Scientist: This site mixes exposed methionine, leucine and tryptophan with charged side chains, mostly on loops. How can a helical minibinder cover the greasy parts while satisfying the charges?

The target, an Hcy-binding domain-containing protein from Candidatus Aerophobetes: MADNFRKLLQKEGVIVFDGAMGTILQDKDIPQGSPLEELNLTEPNKVADVHLSYAEVGVDVVETNTFGANRIKLSRYNLRSKMEAINREGVRIAKETVPSCLVGASIGPLGTLIEPWGDLSLNEAYSVFKEQIGSASKAGADLIVIETMMYIKEAEAAVLAARDVCELPIVCQVTFAENGRTLMGEDPDTVLSALEDLKIDALGANCSVGPDSLLPVAEKISLKAHLPLIFQPNAGQPQLKNGRTGYPVLPQQFSDWMEKFVELGVKIIGGCCGTTPAHLKAVVSRHKLVNSS

The starting binder: MKKYSRPVRKFIDALDKPIKSDPSLEELFEFFKEYFRRYYDDLSQDETEEIIALFYERIKQVAREKGDLDEDEYREAFDDFVFALFPSR

Computed backbone of the complex, before any changes:
Amino acid sequence: MADNFRKLLQKEGVIVFDGAMGTILQDKDIPQGSPLEELNLTEPNKVADVHLSYAEVGVDVVETNTFGANRIKLSRYNLRSKMEAINREGVRIAKETVPSCLVGASIGPLGTLIEPWGDLSLNEAYSVFKEQIGSASKAGADLIVIETMMYIKEAEAAVLAARDVCELPIVCQVTFAENGRTLMGEDPDTVLSALEDLKIDALGANCSVGPDSLLPVAEKISLKAHLPLIFQPNAGQPQLKNGRTGYPVLPQQFSDWMEKFVELGVKIIGGCCGTTPAHLKAVVSRHKLVNSS
Amino acid sequence: MKKYSRPVRKFIDALDKPIKSDPSLEELFEFFKEYFRRYYDDLSQDETEEIIALFYERIKQVAREKGDLDEDEYREAFDDFVFALFPSR
């Protein structure tokens, strides 16, 4: 299992991850006061349908519905006791529904700040990540996808926790604001220097911004990086339209943008907020079709 | 005082105005959101870290002075606010 993703990294061509979970599930499908991740227990068929829709367009990897399934975030919904089950079922649903894809366990930010910026000790942050990652690994995930990390210290804690509890491949992504800096003001060179040598299999960034704002970050990182790179931007900047959040980048436009990342040598591409199976279909059609004519 | 850079000192001074008006938690979050949006691009990494830490300590102080909510509720609101600065799913 772990060898399958590392073998994929060694093959020519790009690897395509899926896109957004929440964009497809829509707000009306999520009970008031419940996190998206609880659907793994309450509405597993809806979660399965999302995975199927991405697999049908030809993505290589689907990410589990576990982004915020850590004990800190789940405690806010009185779901702390269900943390292991939510992660286990998230992995099971993906593996059973789309056995043709590799399954990446989605590990999102903690939802609280580590000292000195908040009250969470580094040891507790480490423990929280170990619990979630351990649950996903035990359930049979093919790789760990650490994503949307808000700052280096958080990303480091997640990576070190993963190394301590499993031998699975690790993908590590932070998130950058429009100015190309993390929450703590860390620029792409600082992020690369801190994380590149932590024995991860790929490094990059996801979410917060669209591809136009993320491409300069990819340009800076690609100049110096010595490992495979991953980028999963939003489908543009979110816009309020008729009382709903929308994303302006259309499927073909998204694919055009992702070609620029591929031209930089980025190994792994996919989408984040606002992307849909149609967006990833356009990406797969362009970047997975080889015509030797 | 003298160990803070000019941008951090500006933040401290700007934060003092809402404090004098007995602010609600929502008013403090809107103040920080607007301040961060306006000045974030001009801050160094060290300045950003300091401003976040200073604001966090200040909302804890406000929570203690009001006695309306326990510190866990204020911490959750702060975490929600910080997370919302970088929306992700």

Colleague: Mainly with helices 3 and 4. All structures and binding effects here are computed and would need checking by experiment. Each design is compared with its parent, the best binder so far.

Scientist: What about aspartate in place of Gln45 and asparagine in place of Tyr56, in the binder's helix 3?

Colleague: That is predicted to bind worse, with no reliable pose. Gln45 lay against target Gly185 and Glu186, while Tyr56 covered target Trp117 through Asp119 and hydrogen-bonded to Asp119. Charge repulsion or the lost ring could be responsible.

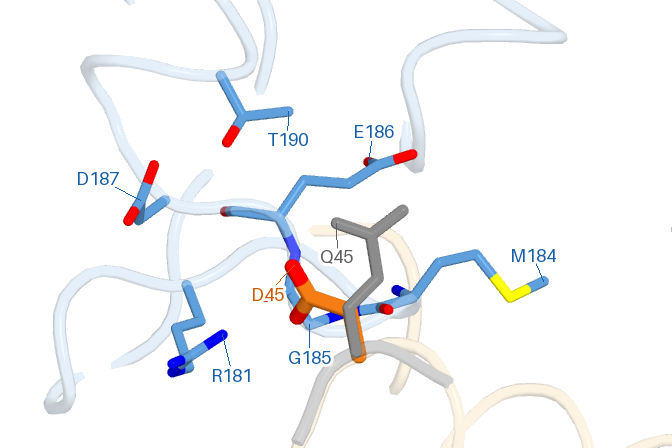
Aspartate in place of Gln45 near target Gly185 and Glu186, overlaid on the parent's pose, with old side chain gray, new orange and target residues blue. Only one of the repeated predictions is pictured each time, with dashes for its possible hydrogen bonds; a bond that most other predictions lack is treated as absent in the text.

Scientist: And valine in place of Gln45, with helix 4 taking glutamine in place of Arg75, aspartate in place of Glu76 and proline in place of Asp79?

Colleague: Predicted affinity falls, and placement is uncertain. The helix 4 residues sat by target Thr112, Arg76 and Gly111, respectively. Proline may disrupt that helix, but no mutation is isolated.

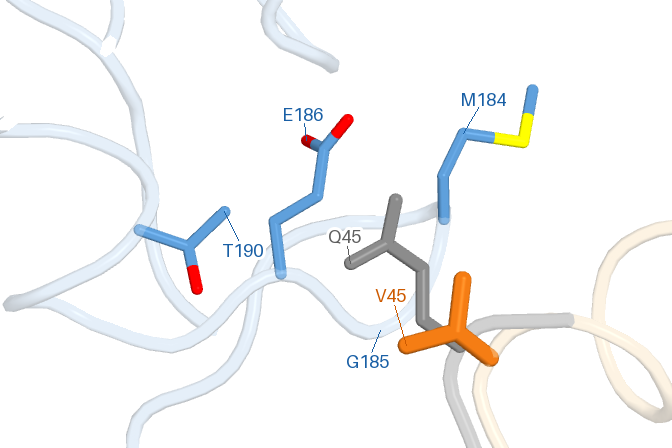
Valine in place of Gln45, with target Met184, Gly185 and Glu186.

Scientist: Leucine in place of Glu49 in helix 3, and methionine in place of Phe86 in helix 4?

Colleague: Predicted affinity hardly moves. Leucine keeps the packing on target Trp117 and Met184 and removes a negative charge near Glu186. Methionine keeps most of the phenylalanine's pocket, including target Met150 and Leu183, but loses Thr182. The parent stays.

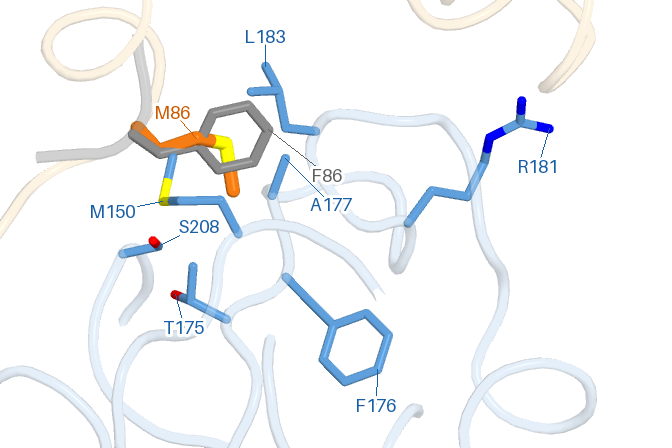
Methionine in place of Phe86, with target Met150, Phe176 and Leu183.

Scientist: Lysine in place of Tyr56, alone?

Colleague: The calculation disfavors it and finds no dependable pose. Lysine could pair with target Asp119, but probably cannot replace a flat ring lying across Trp117 and Gly118.

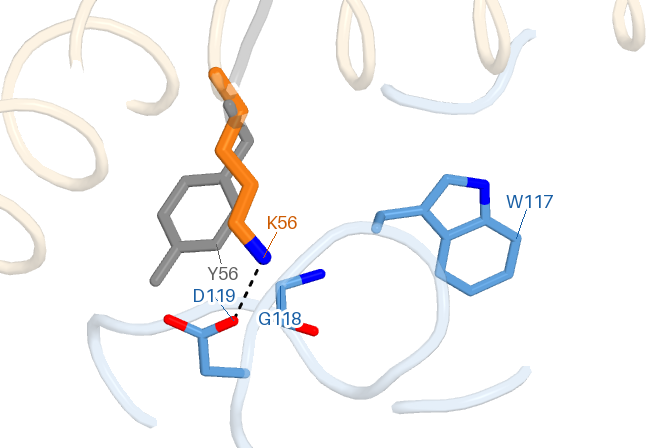
Lysine in place of Tyr56, with target Trp117, Gly118 and Asp119.

Scientist: Glutamine in place of Asp80 and tryptophan in place of Phe86, both in helix 4?

Colleague: Binding is predicted to be similar, so neither is kept. Tryptophan touches the same pocket residues. Position 80 loses its salt bridge to target Arg76, while binder Arg75 gains one to target Asp119, perhaps compensating.

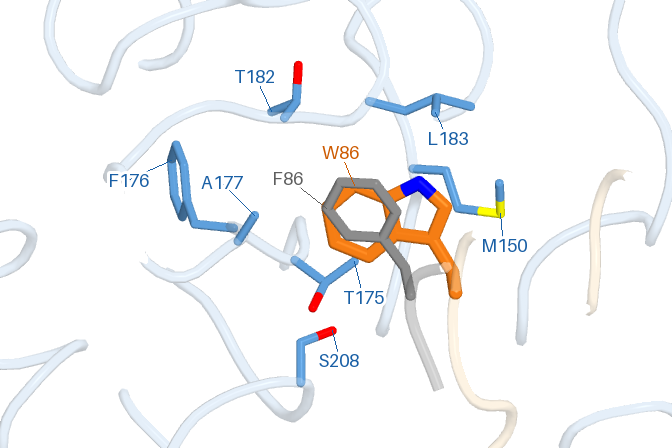
Tryptophan in place of Phe86, with target Met150, Phe176 and Leu183.

Scientist: Glutamate in place of Leu43, in the loop before helix 3?

Colleague: It is expected to reduce affinity, leaving the pose unresolved. Leucine only grazed target Arg181, so the contacts don't explain this.

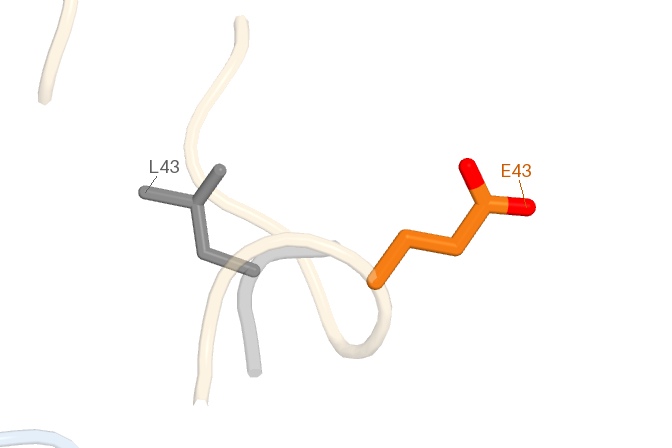
Glutamate in place of Leu43, overlaid on the parent's pose, with no target residue near enough to draw.

Scientist: Isoleucine in place of Glu76, in helix 4?

Colleague: Predicted affinity rises sharply, making this the parent. Like glutamate, isoleucine rests against target Arg76. The gains lie elsewhere: binder Arg75 and Asp79 form salt bridges to target Asp119 and Lys73, and binder Tyr56 hydrogen-bonds to target Thr112. A nonpolar side chain here may seat the helix better.

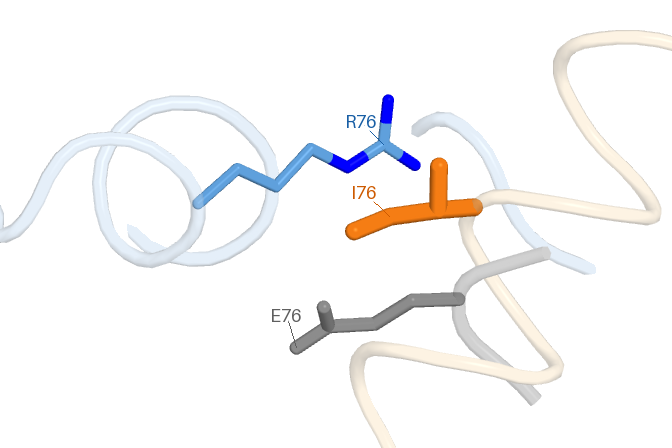
Isoleucine in place of Glu76, beside target Arg76.

Scientist: Asparagine in place of Asp41 in helix 2, with lysine in place of Tyr74 in helix 4?

Colleague: This design is predicted to bind far worse, without a trustworthy pose. Asp41 only brushed target Asn179, whereas Tyr74 packed against and hydrogen-bonded to target Asp119. Losing the tyrosine seems the likelier cause.

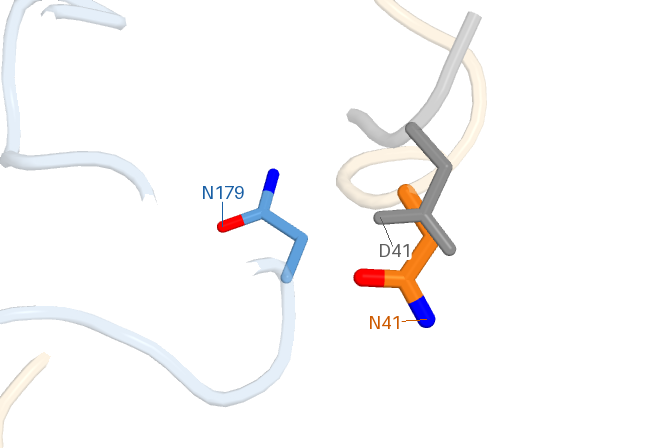
Asparagine in place of Asp41, beside target Asn179.

Scientist: Tryptophan in place of Tyr40 in helix 2, and isoleucine in place of Phe83 in helix 4?

Colleague: Expected affinity is essentially unchanged, and the parent stands. Tryptophan trades packing on target Asn179 and a hydrogen bond to Thr182's backbone for packing on Ala177. Neither residue at 83 makes a lasting contact.

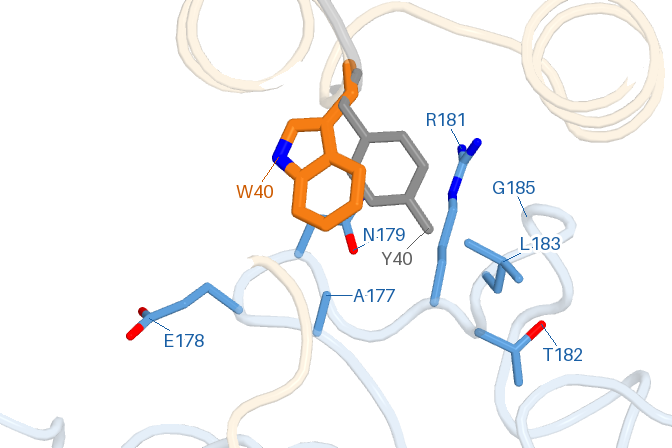
Tryptophan in place of Tyr40, with target Ala177, Asn179 and Thr182.

Scientist: Isoleucine in place of Val82 in helix 4, plus, in the tail, glycine in place of Pro87, valine in place of Ser88 and aspartate in place of Arg89?

Colleague: The calculation favors the set, which becomes the parent. Position 82 keeps target Leu183 but loses Met150, and the tail gives up hydrogen bonds to target Ser208 and Asn234. Meanwhile binder Glu49, Ile52 and Tyr56 gain contacts with target Trp117. A looser tail may let helix 3 settle, though no single mutation earns the credit.

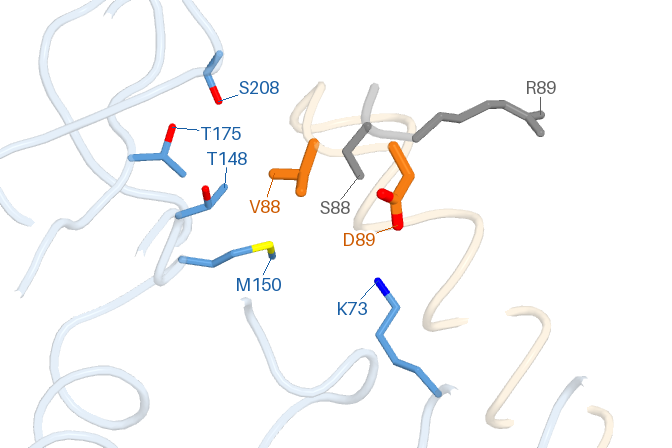
Valine in place of Ser88 and aspartate in place of Arg89, with target Lys73, Met150 and Ser208 and the old binder overlaid on the new pose.

Scientist: Isoleucine in place of Phe83, now with tyrosine in place of Phe86?

Colleague: They are predicted to destabilize the complex greatly. In this parent, Phe83 covers target Gly111, Thr112, Leu113 and Met150; isoleucine merely brushes Lys73. Tyrosine hydrogen-bonds to target Leu183's backbone, but binder Glu49 and Ile52 lose contacts with target Trp117. Accommodating the hydroxyl may displace the binder.

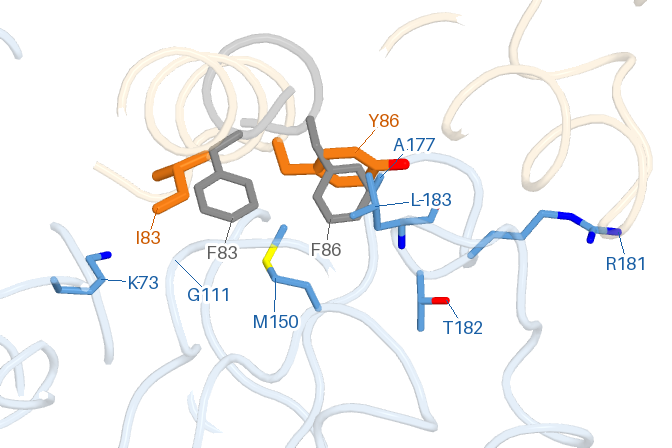
Tyrosine in place of Phe86 and isoleucine in place of Phe83, with target Lys73, Met150 and Leu183.

Scientist: Asparagine in place of Asp79?

Colleague: Predicted affinity drops. Aspartate hydrogen-bonded to target Thr112; asparagine only packs on Gly111, and binder Phe83 loses both those contacts. The carboxylate, a stronger acceptor, probably anchors this stretch.

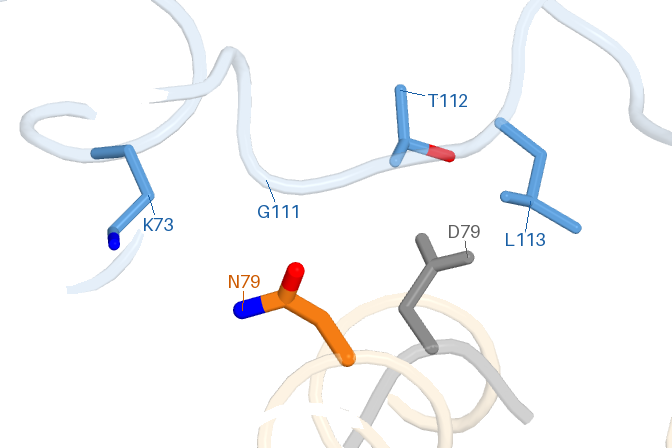
Asparagine in place of Asp79, with target Gly111 and Thr112.

Scientist: Glutamate in place of Lys20 in helix 1, isoleucine in place of Phe83, leucine in place of Gly87 and arginine in place of Val88?

Colleague: The calculation is indifferent, so none carries forward. Positions 20, 87 and 88 make little or no contact either way. Isoleucine here retains target Gly111 and Met150, suggesting it alone doesn't explain the loss seen alongside Tyr86.

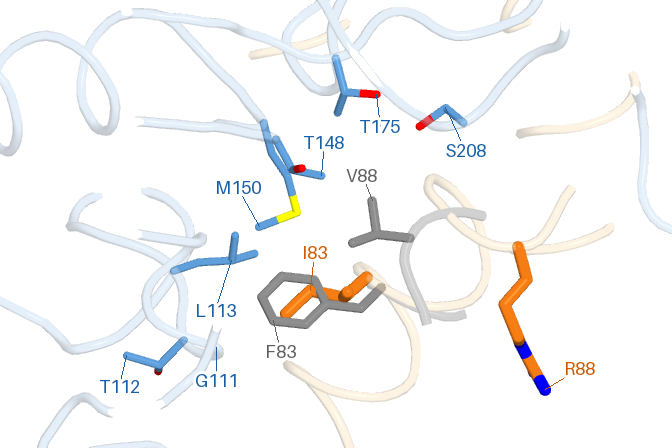
Isoleucine in place of Phe83 and arginine in place of Val88, with target Gly111, Met150 and Ser208.

Scientist: Glycine in place of Arg75 and histidine in place of Phe83?

Colleague: That is expected to reduce affinity. Position 75 loses its packing on target Asp119, and histidine leaves the patch around target Leu113 and Met150. Glycine may loosen the helix, or histidine may be too polar.

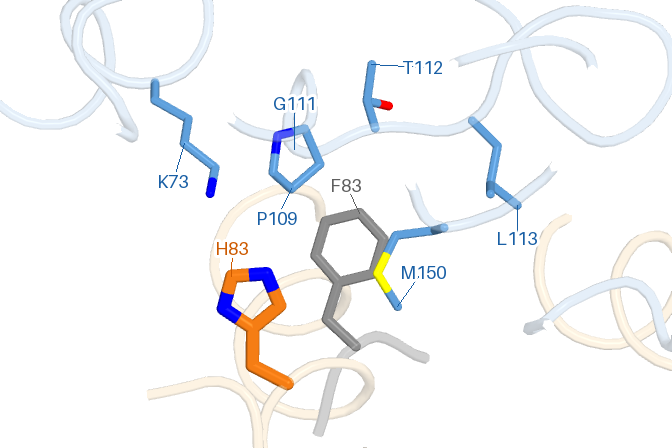
Histidine in place of Phe83, with target Lys73, Leu113 and Met150.

Scientist: Methionine in place of Glu71, in helix 4?

Colleague: Predicted affinity falls steeply. Although a like charge near target Asp119 disappears, the pose shifts, and binder Glu49, Ile52 and Tyr56 lose contacts with target Trp117. The local contacts don't reveal why.

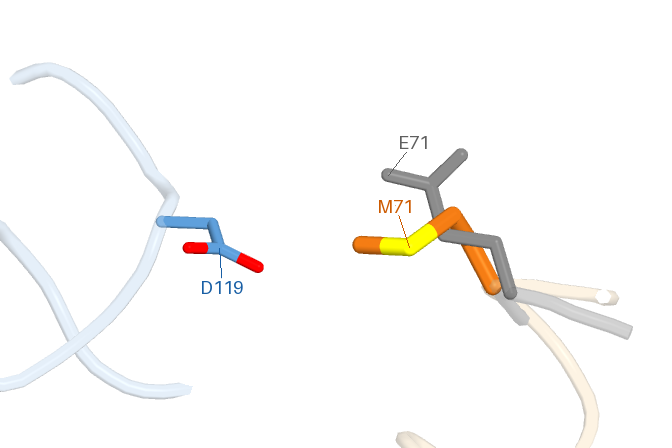
Methionine in place of Glu71 near target Asp119, with the old binder overlaid on the new pose.

Scientist: Valine in place of Thr48 and glutamine in place of Glu49, in helix 3?

Colleague: The pair is predicted to stabilize the complex and is kept. Valine extends the packing from target Met184 to Gly185. Glutamine retains target Trp117, removes the like charge near Glu186 and hydrogen-bonds to Met184's backbone. Either could contribute; earlier, leucine removed that charge without net gain alongside another mutation.

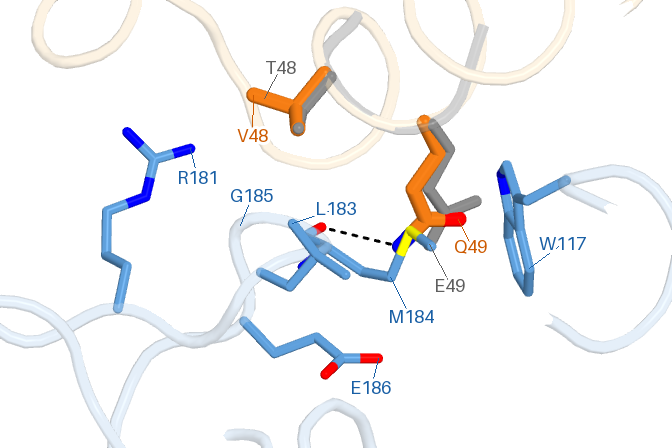
Glutamine in place of Glu49 and valine in place of Thr48, with target Trp117, Met184 and Glu186.

Scientist: Which design is best overall?

Colleague: That one, predicted to bind far better than the start, with a confidently modelled interface: MKKYSRPVRKFIDALDKPIKSDPSLEELFEFFKEYFRRYYDDLSQDEVQEIIALFYERIKQVAREKGDLDEDEYRIAFDDFIFALFGVD

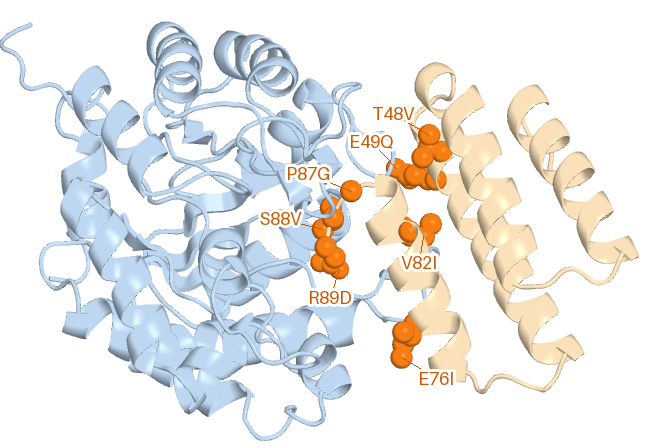
The final complex, with target pale blue, binder pale orange and side chains differing from the start as orange spheres.

Scientist: So what does this target want?

Colleague: The predictions favor nonpolar binder residues at 48 and 52 over target Met184, and at 78, 82, 83 and 86 against the surface around target Leu113, Met150 and Leu183. They favor isoleucine at 76 and, alongside Val48, glutamine at 49. Polar anchors complete the interface: binder Tyr56 and Lys60 at target Asp119, and binder Asp79 at target Thr112.

They disfavor lysine at 56, asparagine at 79, glutamate at 43 and methionine at 71. Tyrosine at 86 and replacing Tyr74 are also suspect, though neither appears alone. Relieving a repulsion or adding a hydrogen bond seems not to pay when helix 3 loses its hold on target Trp117.